# Docking onto an acidic helical face: a nanobody against an ERAP1-like domain

How does a small antibody domain hold on to a surface crowded with negative charge? The target is the ERAP1-like C-terminal domain-containing protein from the shrimp Halocaridina rubra. The site is built mostly from helices, and it mixes several acidic side chains with small polar residues and a few greasy patches. A binder must answer the charge, fit closely against the helices and still find something oily to rest on. Both the structures and the verdicts here come from computational prediction; nothing was measured at the bench.

Target sequence: MNVYTSQRYMLDLIIPLYESTASQESYDNVQQQQLNTLATAWACGLGYDDCIEMAVNLYAKWMKDPDDISIINPNIKKTVYCTAIAEGGGKDWEFAWSKYLEAESSFERGKLLEAMGCTRNTEILHRYLEKAFTKGSRIKQMDALVVFYSVAKNVVGRDVAWNFLRQNGRSIYEQ

Starting nanobody: EVQLVESGGGVVQPGGSLRLSCVASRITVSKHSMAWYRQTPGNQRDWLATITKRGSLKYADSVKGRFTVSRDNAKNTVYLQMNSLRPEDTALYYCRDGPLQYWGQGTLVTVSS

Predicted starting complex, target first:
């Protein structure tokens, strides 16, 4: 079975799970909520158009009404943020940055830090690493490694992270 | 704002057939994945069928071979053809736009003697 056939096979398995769990409006059933979280991450990651469009639309609605915390269900926030930033451009990234700066929850800050590493724009990824490792940065020293790993996990970010490490290894070590 | 209006529900005898319609406004049904769900009192909504944006058809095991989802792009309408109906198919049936997560108001199907 080649890579293309395996991805299509996995998508055929995940779509029913995604659809069957996506209808939950109640969180009383933790197992179904966790299944929806997993199915949403896999569906969007495998390129299911429905999932990607949902994520982009929810993020765009949130950008238009930034104070409405109900737009994106908490259990899919990580996937929605990452997917929308990966599909988007500089404006989508800058919105996440502004939300990171104002976030009061360490969980929300963590989701935003990881999601900002999902952008496919290598120039933004480089600046993001610079922000993380600059003295006086709005990114806490212990969170700088989260930024680095988030960029390194990104297919387009591997070389950016590697070159940054080679050029700045002592600075990263001292932090 | 997006509206989804289901129709075609009613009372039918076991073994009978019924076709549900979902007319959409403010979206184009051929550009979105569209799905059918049903709900009985005291239970969560059950997914039944999806027609994807690309035209792929997906079905829950409980309705495979009995239900068929389709769409008519000229009428901006999604259909659920239900055959070999059983009393356990009695439910409120909903149409859903997957990407925007809109629901219709539902149409009631009752299967009884």
């Amino acid at each position: 079975m080649n890579v293309y056939t395996s991805q299509r096979y996995m998508l055929d398995l995940i779509i029913p799970l995604y659809e069957s769990t996506a209808s939950q409006e109640s969180y009383d059933n933790v197992q179904q909520q966790q299944l929806n979280t997993l199915a949403t991450a896999w569906a969007c990651g495998l390129g299911y158009d429905d999932c990607i469009e949902m994520a982009v639309n929810l993020y765009a609605k949130w950008m238009k009404d930034p104070d409405d915390i109900s737009i994106i269900n908490p259990n899919i926030k990580k996937t929605v943020y990452c997917t929308a930033i990966a599909e988007g451009g500089g404006k989508d990234w800058e919105f996440a940055w502004s939300k990171y700066l104002e976030a009061e929850s360490s969980f929300e800050r963590g989701k935003l830090l990881e999601a900002m590493g999902c952008t496919r724009n290598t120039e933004i990824l480089h600046r993001y690493l610079e922000k993380a490792f600059t003295k006086g940065s709005r990114i806490k020293q212990m969170d700088a490694l989260v930024v680095f790993y988030s960029v390194a996990k990104n297919v387009v970010g591997r070389d950016v992270a590697w070159n940054f490490l080679r050029q700045n290894g002592r600075s990263i070590y001292e932090q | 704002e997006v509206q989804l209006v289901e129709s075609g529900g009613g009372v039918v005898q076991p073994g009978g057939s019924l076709r549900l319609s979902c007319v959409a406004s403010r979206i184009t049904v051929s550009k979105h994945s569209m799905a059918w769900y049903r709900q009985t009192p005291g239970n969560q909504r059950d997914w039944l069928a999806t027609i994807t944006k690309r035209g792929s058809l997906k079905y829950a095991d409980s309705v495979k071979g009995r239900f068929t989802v389709s769409r008519d792009n000229a009428k901006n309408t999604v259909y659920l053809q239900m055959n070999s109906l059983r009393p356990e198919d009695t439910a409120l049936y909903y149409c859903r736009d997957g990407p925007l997560q809109y629901w219709g108001q539902g149409t009631l199907v009752t299967v009884s003697s």

What does the nanobody bring at the outset? In CDR2, its Lys53, Arg54 and Lys58 form salt bridges with the target's Glu53, Asp49 and Asp12. In CDR1, Ser33 rests on the target's Asp50. In CDR3, Arg96 hydrogen-bonds to the backbone of the target's Ala22, while Pro99, Leu100 and Gln101 cover Asp50, Glu53, Asn57 and Met54. Framework residues Tyr37, Gln44, Trp47 and Trp103 reach the target around Pro16 to Gln24. This is the first running best.

## Gly98 to Gln with Tyr102 to Phe

Could replacing Gly98 with Gln and Tyr102 with Phe, both in CDR3, boost the nanobody's avidity for the target?

No, the pair is predicted to reduce binding severely, and the running best stands. Gly98 only grazes the target's Asp50, and Tyr102 only grazes Lys61. With both replacements, the model no longer settles on a dependable docked arrangement. Gln is much bulkier than Gly, which may crowd the loop, but the two changes cannot be separated.

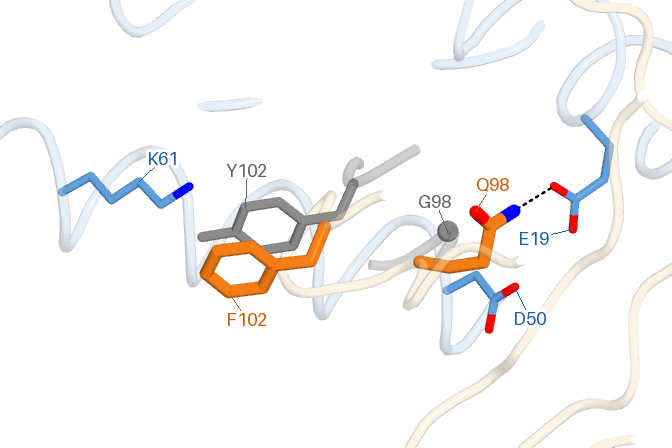
Gly98 to Gln and Tyr102 to Phe near the target's Glu19, Asp50 and Lys61, with old side chains gray, new ones orange and target residues blue. Each close-up shows one of several predicted models, with close polar atoms joined by dashes; only those that persist from model to model count as bonds in the text.

## Ser33 to Tyr

True or false: relative to the running best, replacing Ser33 with Tyr in CDR1 would favor binding to the target.

False; it is predicted to disfavor binding strongly, so Ser33 stays. The small Ser sits against the target's Asp50. With Tyr there, no trustworthy pose emerges. A likely reason is size: a large aromatic ring may not fit where a small side chain does.

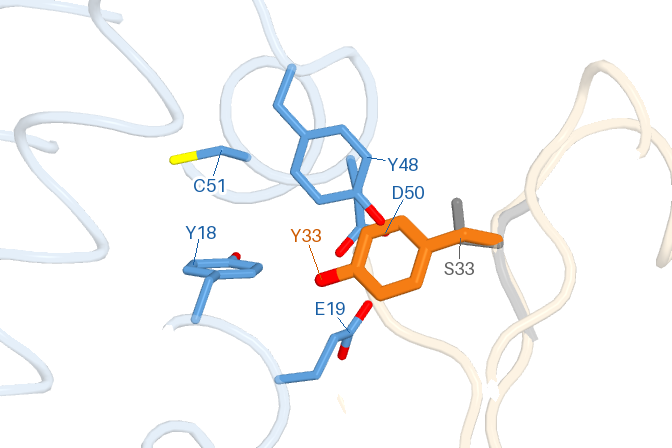
Ser33 to Tyr, laid onto the earlier design's pose, beside the target's Tyr18, Glu19, Tyr48, Asp50 and Cys51.

## Arg54 to Ser with Arg96 to Gly

Assess whether the candidate carrying Arg54 to Ser in CDR2 and Arg96 to Gly in CDR3 is likely to gain or lose affinity for the target.

It is likely to lose a great deal of affinity, and the running best is unchanged. Arg54 forms a salt bridge with the target's Asp49, and Arg96 hydrogen-bonds to the backbone of Ala22. The altered binder has no reliably predicted placement. Two positive charges vanish from a binder facing an acidic surface, which plausibly hurts, though the share owed to each is unknown.

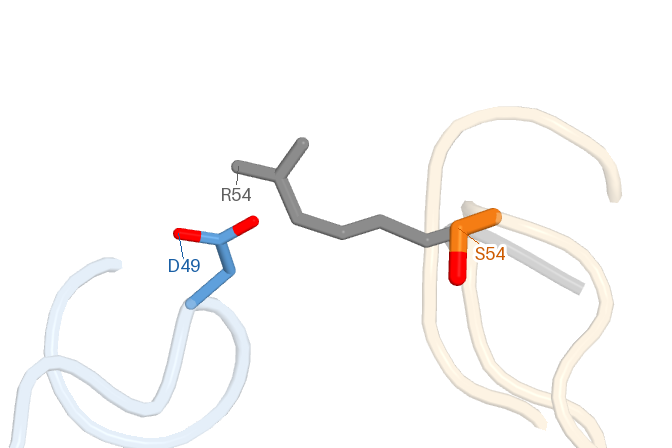
Arg54 to Ser, laid onto the earlier design's pose, beside the target's Asp49.

## Lys31 to Ser with Ser33 to Gly

Does the candidate with Lys31 to Ser and Ser33 to Gly, both in CDR1, show enhanced affinity over the running best?

Yes, its predicted affinity is greatly enhanced, and both replacements are carried forward. Ser31 stays at the fringe of the target's Glu53, just as Lys31 was. At position 33, side-chain packing on Asp50 gives way to a hydrogen bond from the binder's own backbone. Having no side chain, Gly may allow that closer approach. The gain comes despite the loss of Arg96's hydrogen bond to Ala22, and it belongs to the pair, not to either change alone.

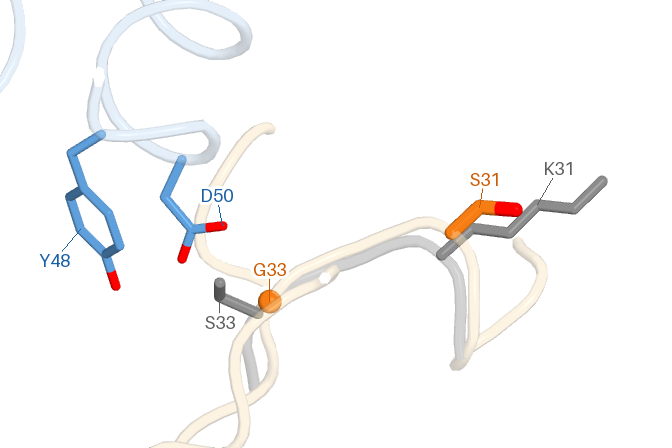
Ser33 to Gly and Lys31 to Ser near the target's Tyr48 and Asp50.

## Ser31 to Arg with Pro99 to Asn

Claim: the candidate with Ser31 to Arg in CDR1 and Pro99 to Asn in CDR3 binds the target about as well as the running best. True or false?

False; it is predicted to bind far worse, and neither replacement is kept. Ser31 lies at the edge of the target's Glu53, while Pro99 packs against Asp50 and Glu53. Afterward the docking prediction falls apart. Arg should suit an acidic neighbor, so charge does not explain the failure; losing Pro99's compact, nonpolar surface might, but the pair leaves this open.

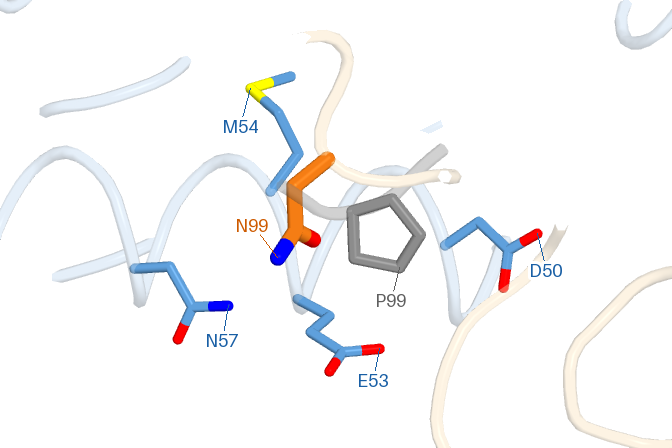
Pro99 to Asn near the target's Asp50, Glu53, Met54 and Asn57.

## Arg54 to Tyr with Arg96 to Lys

Could replacing Arg54 with Tyr in CDR2 and Arg96 with Lys in CDR3 boost binding?

No, the pair is expected to weaken it, and the running best remains. Tyr54 still packs on the target's Asp49 and hydrogen-bonds to it, but the salt bridge is gone. Lys96 merely brushes Ala22, where Arg96 packs on Ser23. Elsewhere, the binder's Arg45 gains a backbone hydrogen bond to Ser23, while Thr50 loses its packing on Glu19. Trading a full charge for a polar hydroxyl opposite Asp49 is a plausible cost, though not an isolated one.

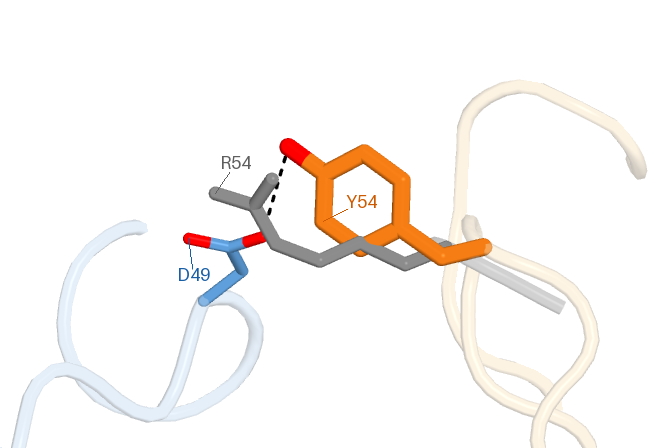
Arg54 to Tyr beside the target's Asp49.

## Thr50 to Arg with Gln101 to Met

True or false: relative to the running best, Thr50 to Arg in CDR2 together with Gln101 to Met in CDR3 would favor binding to the target.

False; the combination is predicted to disfavor binding heavily, and it is dropped. Thr50 packs on the target's Glu19 and hydrogen-bonds to it, while Gln101 lies against Met54. On paper, Arg suits Glu19 and Met suits Met54, yet the model finds no convincing way to dock this version. Arg's extra bulk may be the trouble, but the blame cannot be assigned.

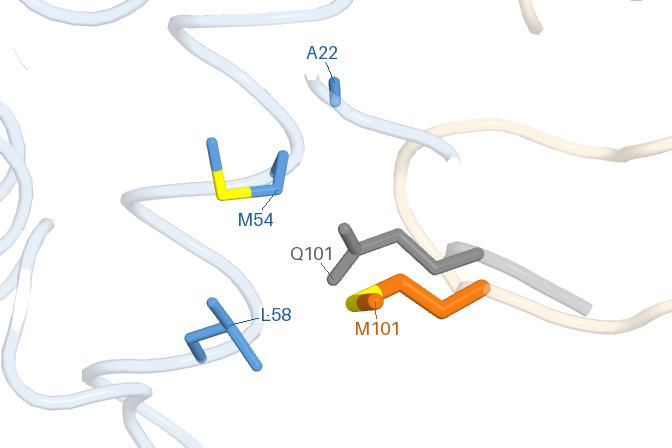
Gln101 to Met, laid onto the earlier design's pose, near the target's Ala22, Met54 and Leu58.

## Ser31 to Gly with Arg96 to Lys

Assess whether the candidate with Ser31 to Gly in CDR1 and Arg96 to Lys in CDR3 is likely to gain or lose affinity.

Likely neither; predicted affinity roughly holds, and the running best is retained. Gly31 remains marginal to the target's Glu53, as Ser31 was. Lys96 swaps packing on Ser23 for a glancing touch on Ala22, but it preserves the positive charge. Since Arg96 to Lys is tolerated in this pairing, Arg54 to Tyr becomes the likelier source of the earlier pair's loss.

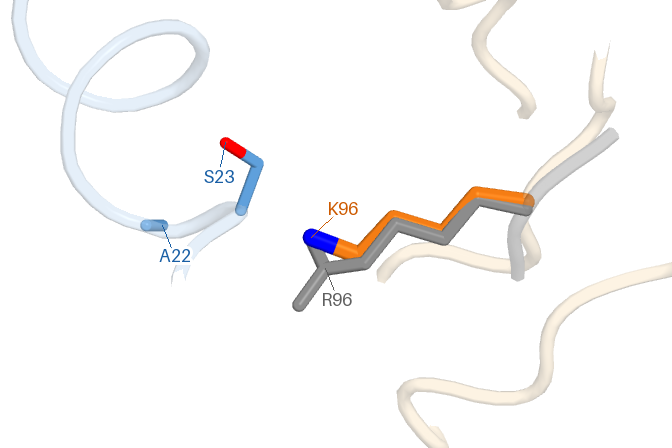
Arg96 to Lys near the target's Ala22 and Ser23.

## Arg54 to Pro with Pro99 to Lys

Does the candidate with Arg54 to Pro in CDR2 and Pro99 to Lys in CDR3 show enhanced affinity over the running best?

No, its predicted affinity is sharply diminished, and nothing is carried forward. Arg54 pairs with the target's Asp49, and Pro99 packs on Asp50 and Glu53. The new version yields no dependable interface. Pro cannot replace Arg's charge, a probable loss. Lys99 does add a charge near two acids, but that evidently does not rescue the pair.

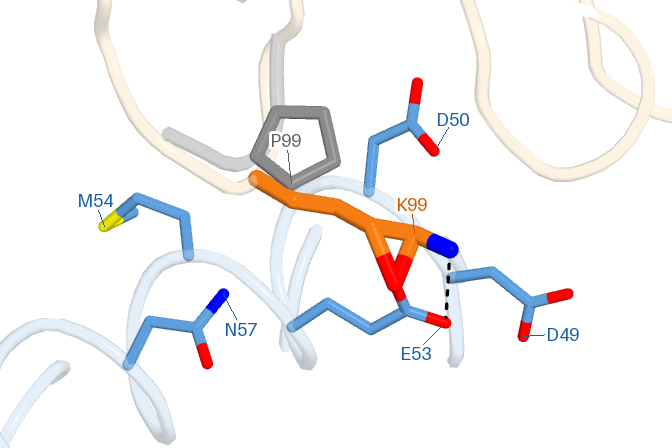
Pro99 to Lys near the target's Asp49, Asp50, Glu53, Met54 and Asn57.

## Gly33 to His with Arg96 to Glu

Claim: the candidate with Gly33 to His in CDR1 and Arg96 to Glu in CDR3 matches the running best in binding. True or false?

False; it is predicted to bind far worse, so Gly33 and Arg96 stay. Gly33 offers a backbone hydrogen bond to the target's Asp50, and Arg96 packs on Ser23. Neither contact can be confirmed in the new model, which lacks a clear pose. His adds bulk where there was none, and Glu brings negative charge to an already acidic site; either could hurt.

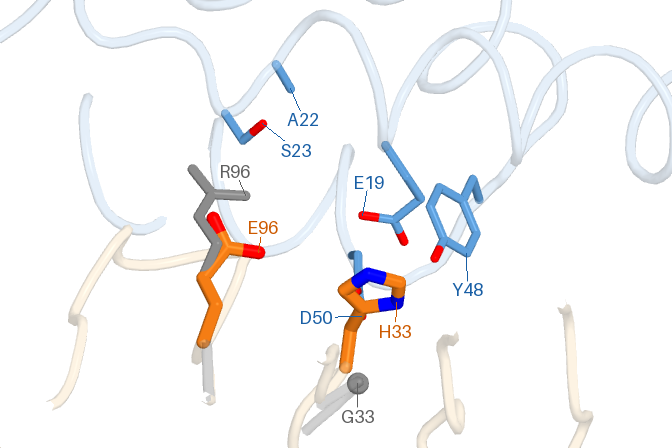
Gly33 to His and Arg96 to Glu, laid onto the earlier design's pose, near the target's Glu19, Ala22, Ser23, Tyr48 and Asp50.

## Gly33 to Lys

Could replacing Gly33 with Lys in CDR1 boost the binder's hold on the target?

No, it is predicted to cut binding drastically, and Gly33 is kept. Gly33's backbone hydrogen-bonds to the target's Asp50. A positive Lys might seem the natural partner for that acid, but the docked arrangement is lost. The likely lesson is that room matters more than charge here.

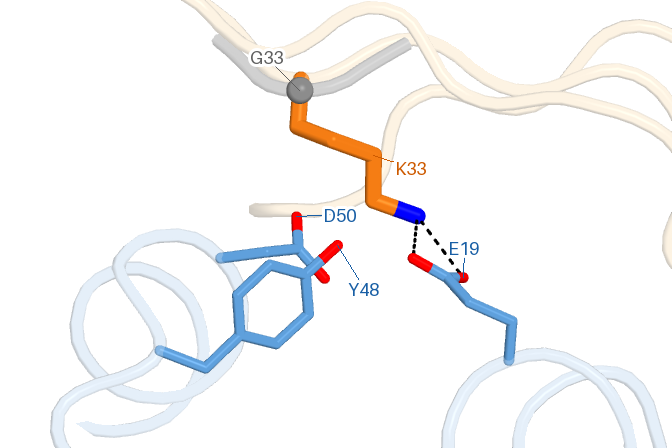
Gly33 to Lys near the target's Glu19, Tyr48 and Asp50.

## Lys58 to Tyr

True or false: relative to the running best, replacing Lys58 with Tyr in CDR2 would favor binding to the target.

True; binding is predicted to improve plainly, and Tyr58 joins the running best. Lys58 has a salt bridge with the target's Asp12 and packs on Ile15. Tyr58 exchanges the salt bridge for a hydrogen bond to Asp12, and it packs on Asp12, Ile15 and Pro16. The broad aromatic ring probably suits this partly greasy patch better, even though Thr50 loses its hydrogen bond to Glu19.

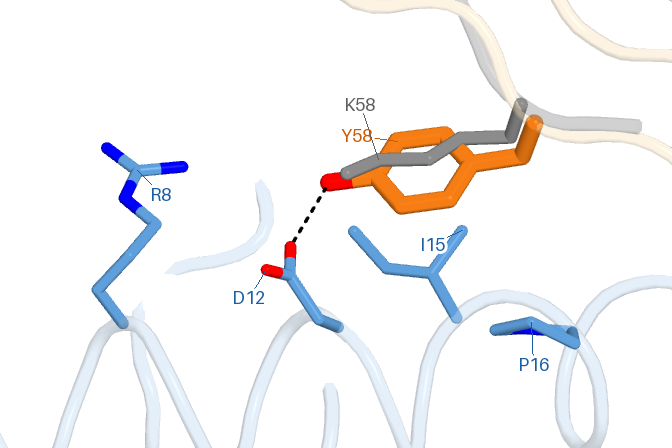
Lys58 to Tyr near the target's Arg8, Asp12, Ile15 and Pro16.

## Lys53 to His with Leu100 to His

Assess whether the candidate with Lys53 to His in CDR2 and Leu100 to His in CDR3 is likely to gain or lose affinity.

It is likely to lose much of its affinity, and both original residues remain. Lys53 packs on the target's Asp49 and forms a salt bridge with Glu53; His53 only skims Glu53. Leu100 packs on Asn57, whereas His100 makes just marginal contact with Glu53 and Asn57. The lost salt bridge is a sensible suspect, but both positions weaken together.

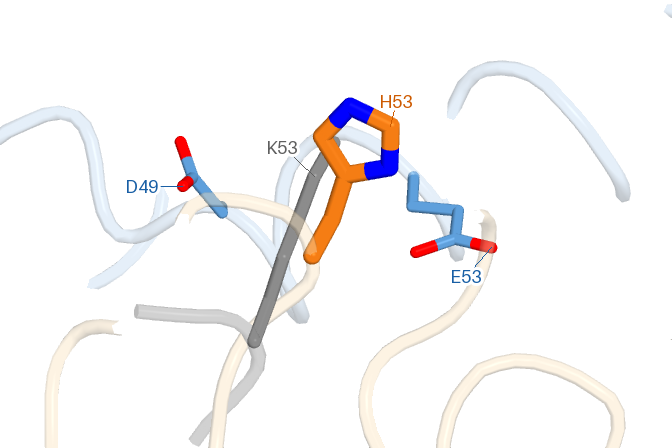
Lys53 to His near the target's Asp49 and Glu53.

## Arg96 to Ala

Does the candidate with Arg96 to Ala in CDR3 show enhanced affinity over the running best?

No, its predicted affinity is diminished, and Arg96 stays. Arg96 makes only slight contact with the target's Ala22, and Ala96 makes none that lasts. The binder's His32 and Thr50 gain hydrogen bonds to Glu53 and Glu19, but Tyr37 loses its hydrogen bond to Glu19's backbone and Trp103 its packing on Ser23. Losing a positive charge near an acidic surface may contribute.

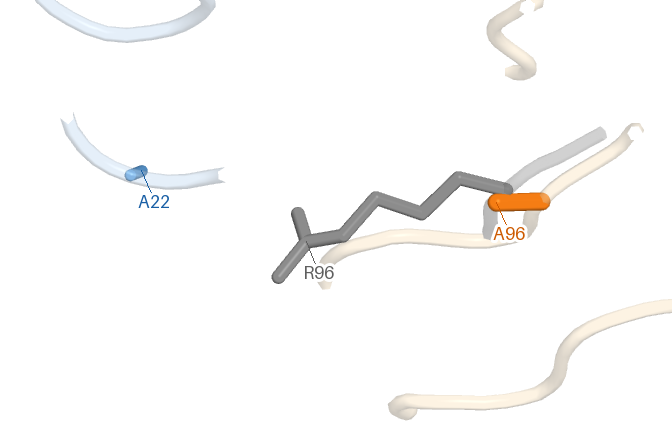
Arg96 to Ala near the target's Ala22.

## Gly33 to Ser with Leu100 to Phe

Claim: the candidate with Gly33 to Ser in CDR1 and Leu100 to Phe in CDR3 binds about as well as the running best. True or false?

False; it is predicted to bind far worse, and the running best holds. Ser33 hydrogen-bonds to the target's Asp50 and packs on it, and Phe100 still packs on Asn57, as Leu100 does. These contacts look respectable and do not explain so large a drop.

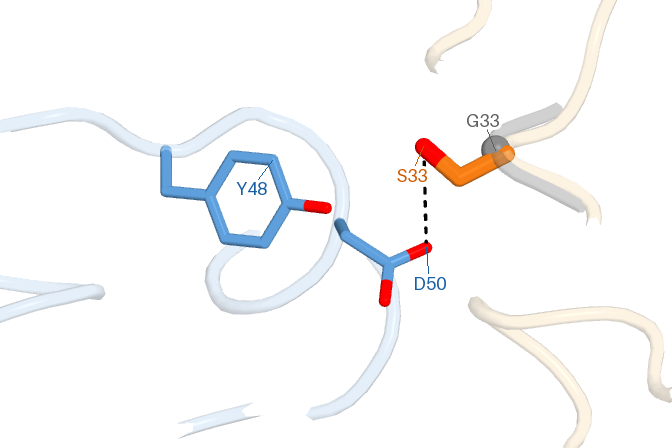
Gly33 to Ser near the target's Tyr48 and Asp50.

## His32 to Glu with Thr50 to Asn

Could replacing His32 with Glu in CDR1 and Thr50 with Asn in CDR2 boost binding?

No, the pair is expected to reduce it, and neither change is adopted. His32 grazes the target's Asp50; Glu32 instead sits close to Glu53, where like charges probably repel. Asn50 keeps Thr50's packing on Glu19 and adds a hydrogen bond to Tyr48, yet Gly33's backbone hydrogen bond to Asp50 disappears.

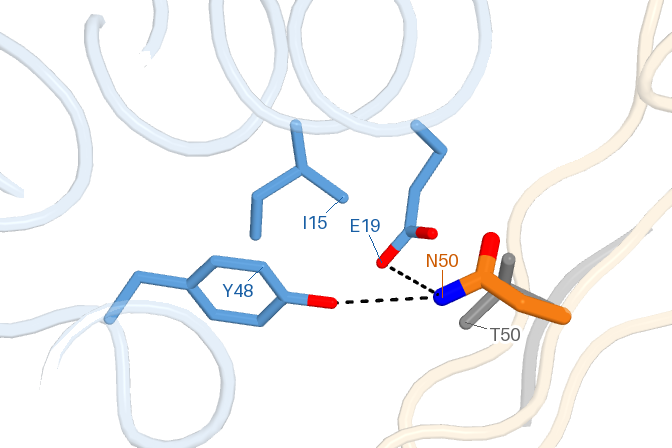
Thr50 to Asn near the target's Ile15, Glu19 and Tyr48.

## Gly33 to Tyr

True or false: relative to the running best, replacing Gly33 with Tyr in CDR1 would favor binding to the target.

False; it is predicted to disfavor binding greatly, and Gly33 remains. In place of Gly33's backbone hydrogen bond to the target's Asp50, the model offers no settled interface. As with Tyr in place of Ser33, bulk is the probable obstacle.

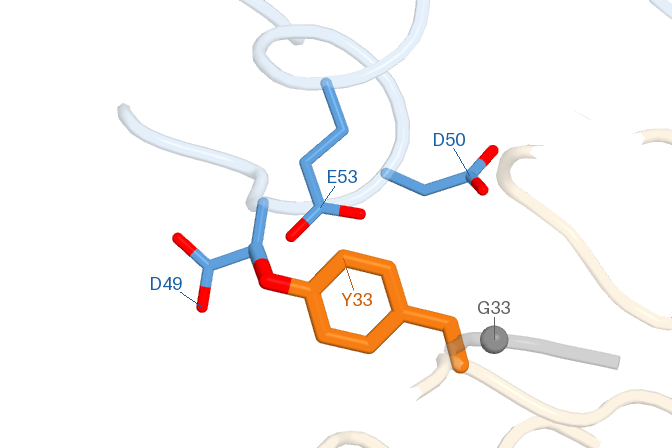
Gly33 to Tyr near the target's Asp49, Asp50 and Glu53.

## The overall best design

Which design finishes ahead? It is the starting nanobody with Lys31 to Ser, Ser33 to Gly and Lys58 to Tyr, and it is predicted to bind far better than the start.

Final nanobody: EVQLVESGGGVVQPGGSLRLSCVASRITVSSHGMAWYRQTPGNQRDWLATITKRGSLYYADSVKGRFTVSRDNAKNTVYLQMNSLRPEDTALYYCRDGPLQYWGQGTLVTVSS

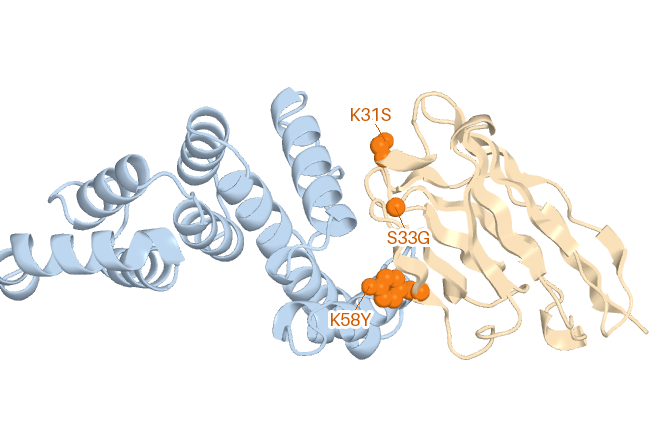
The whole final complex, with the target pale blue, the binder pale orange and the side chains that differ from the start as orange spheres.

## What this target wants from a binder

Which positions carry the interface, and what does each need? The predictions favor Gly at binder position 33, where the backbone meets the target's Asp50. Tyr and Lys fail there on their own, while His and Ser fail in pairs. At position 58, they favor Tyr, which combines a polar group for Asp12 with an aromatic face for Ile15 and Pro16.

Where does positive charge belong? Lys53 and Arg54 answer Glu53 and Asp49, and every replacement tried at either position accompanies a predicted loss, though always alongside a second change. Position 96 seems to prefer a positive side chain: Lys is tolerated in one pair, while Ala alone is worse.

What should be left alone or avoided? Pro99 and Leu100 look worth keeping, with the doubt that paired changes leave. The predictions advise against bulk at position 33 and against added negative charge facing the acidic helices. They also warn that extra positive charge is no cure-all: it helps only where the side chain fits.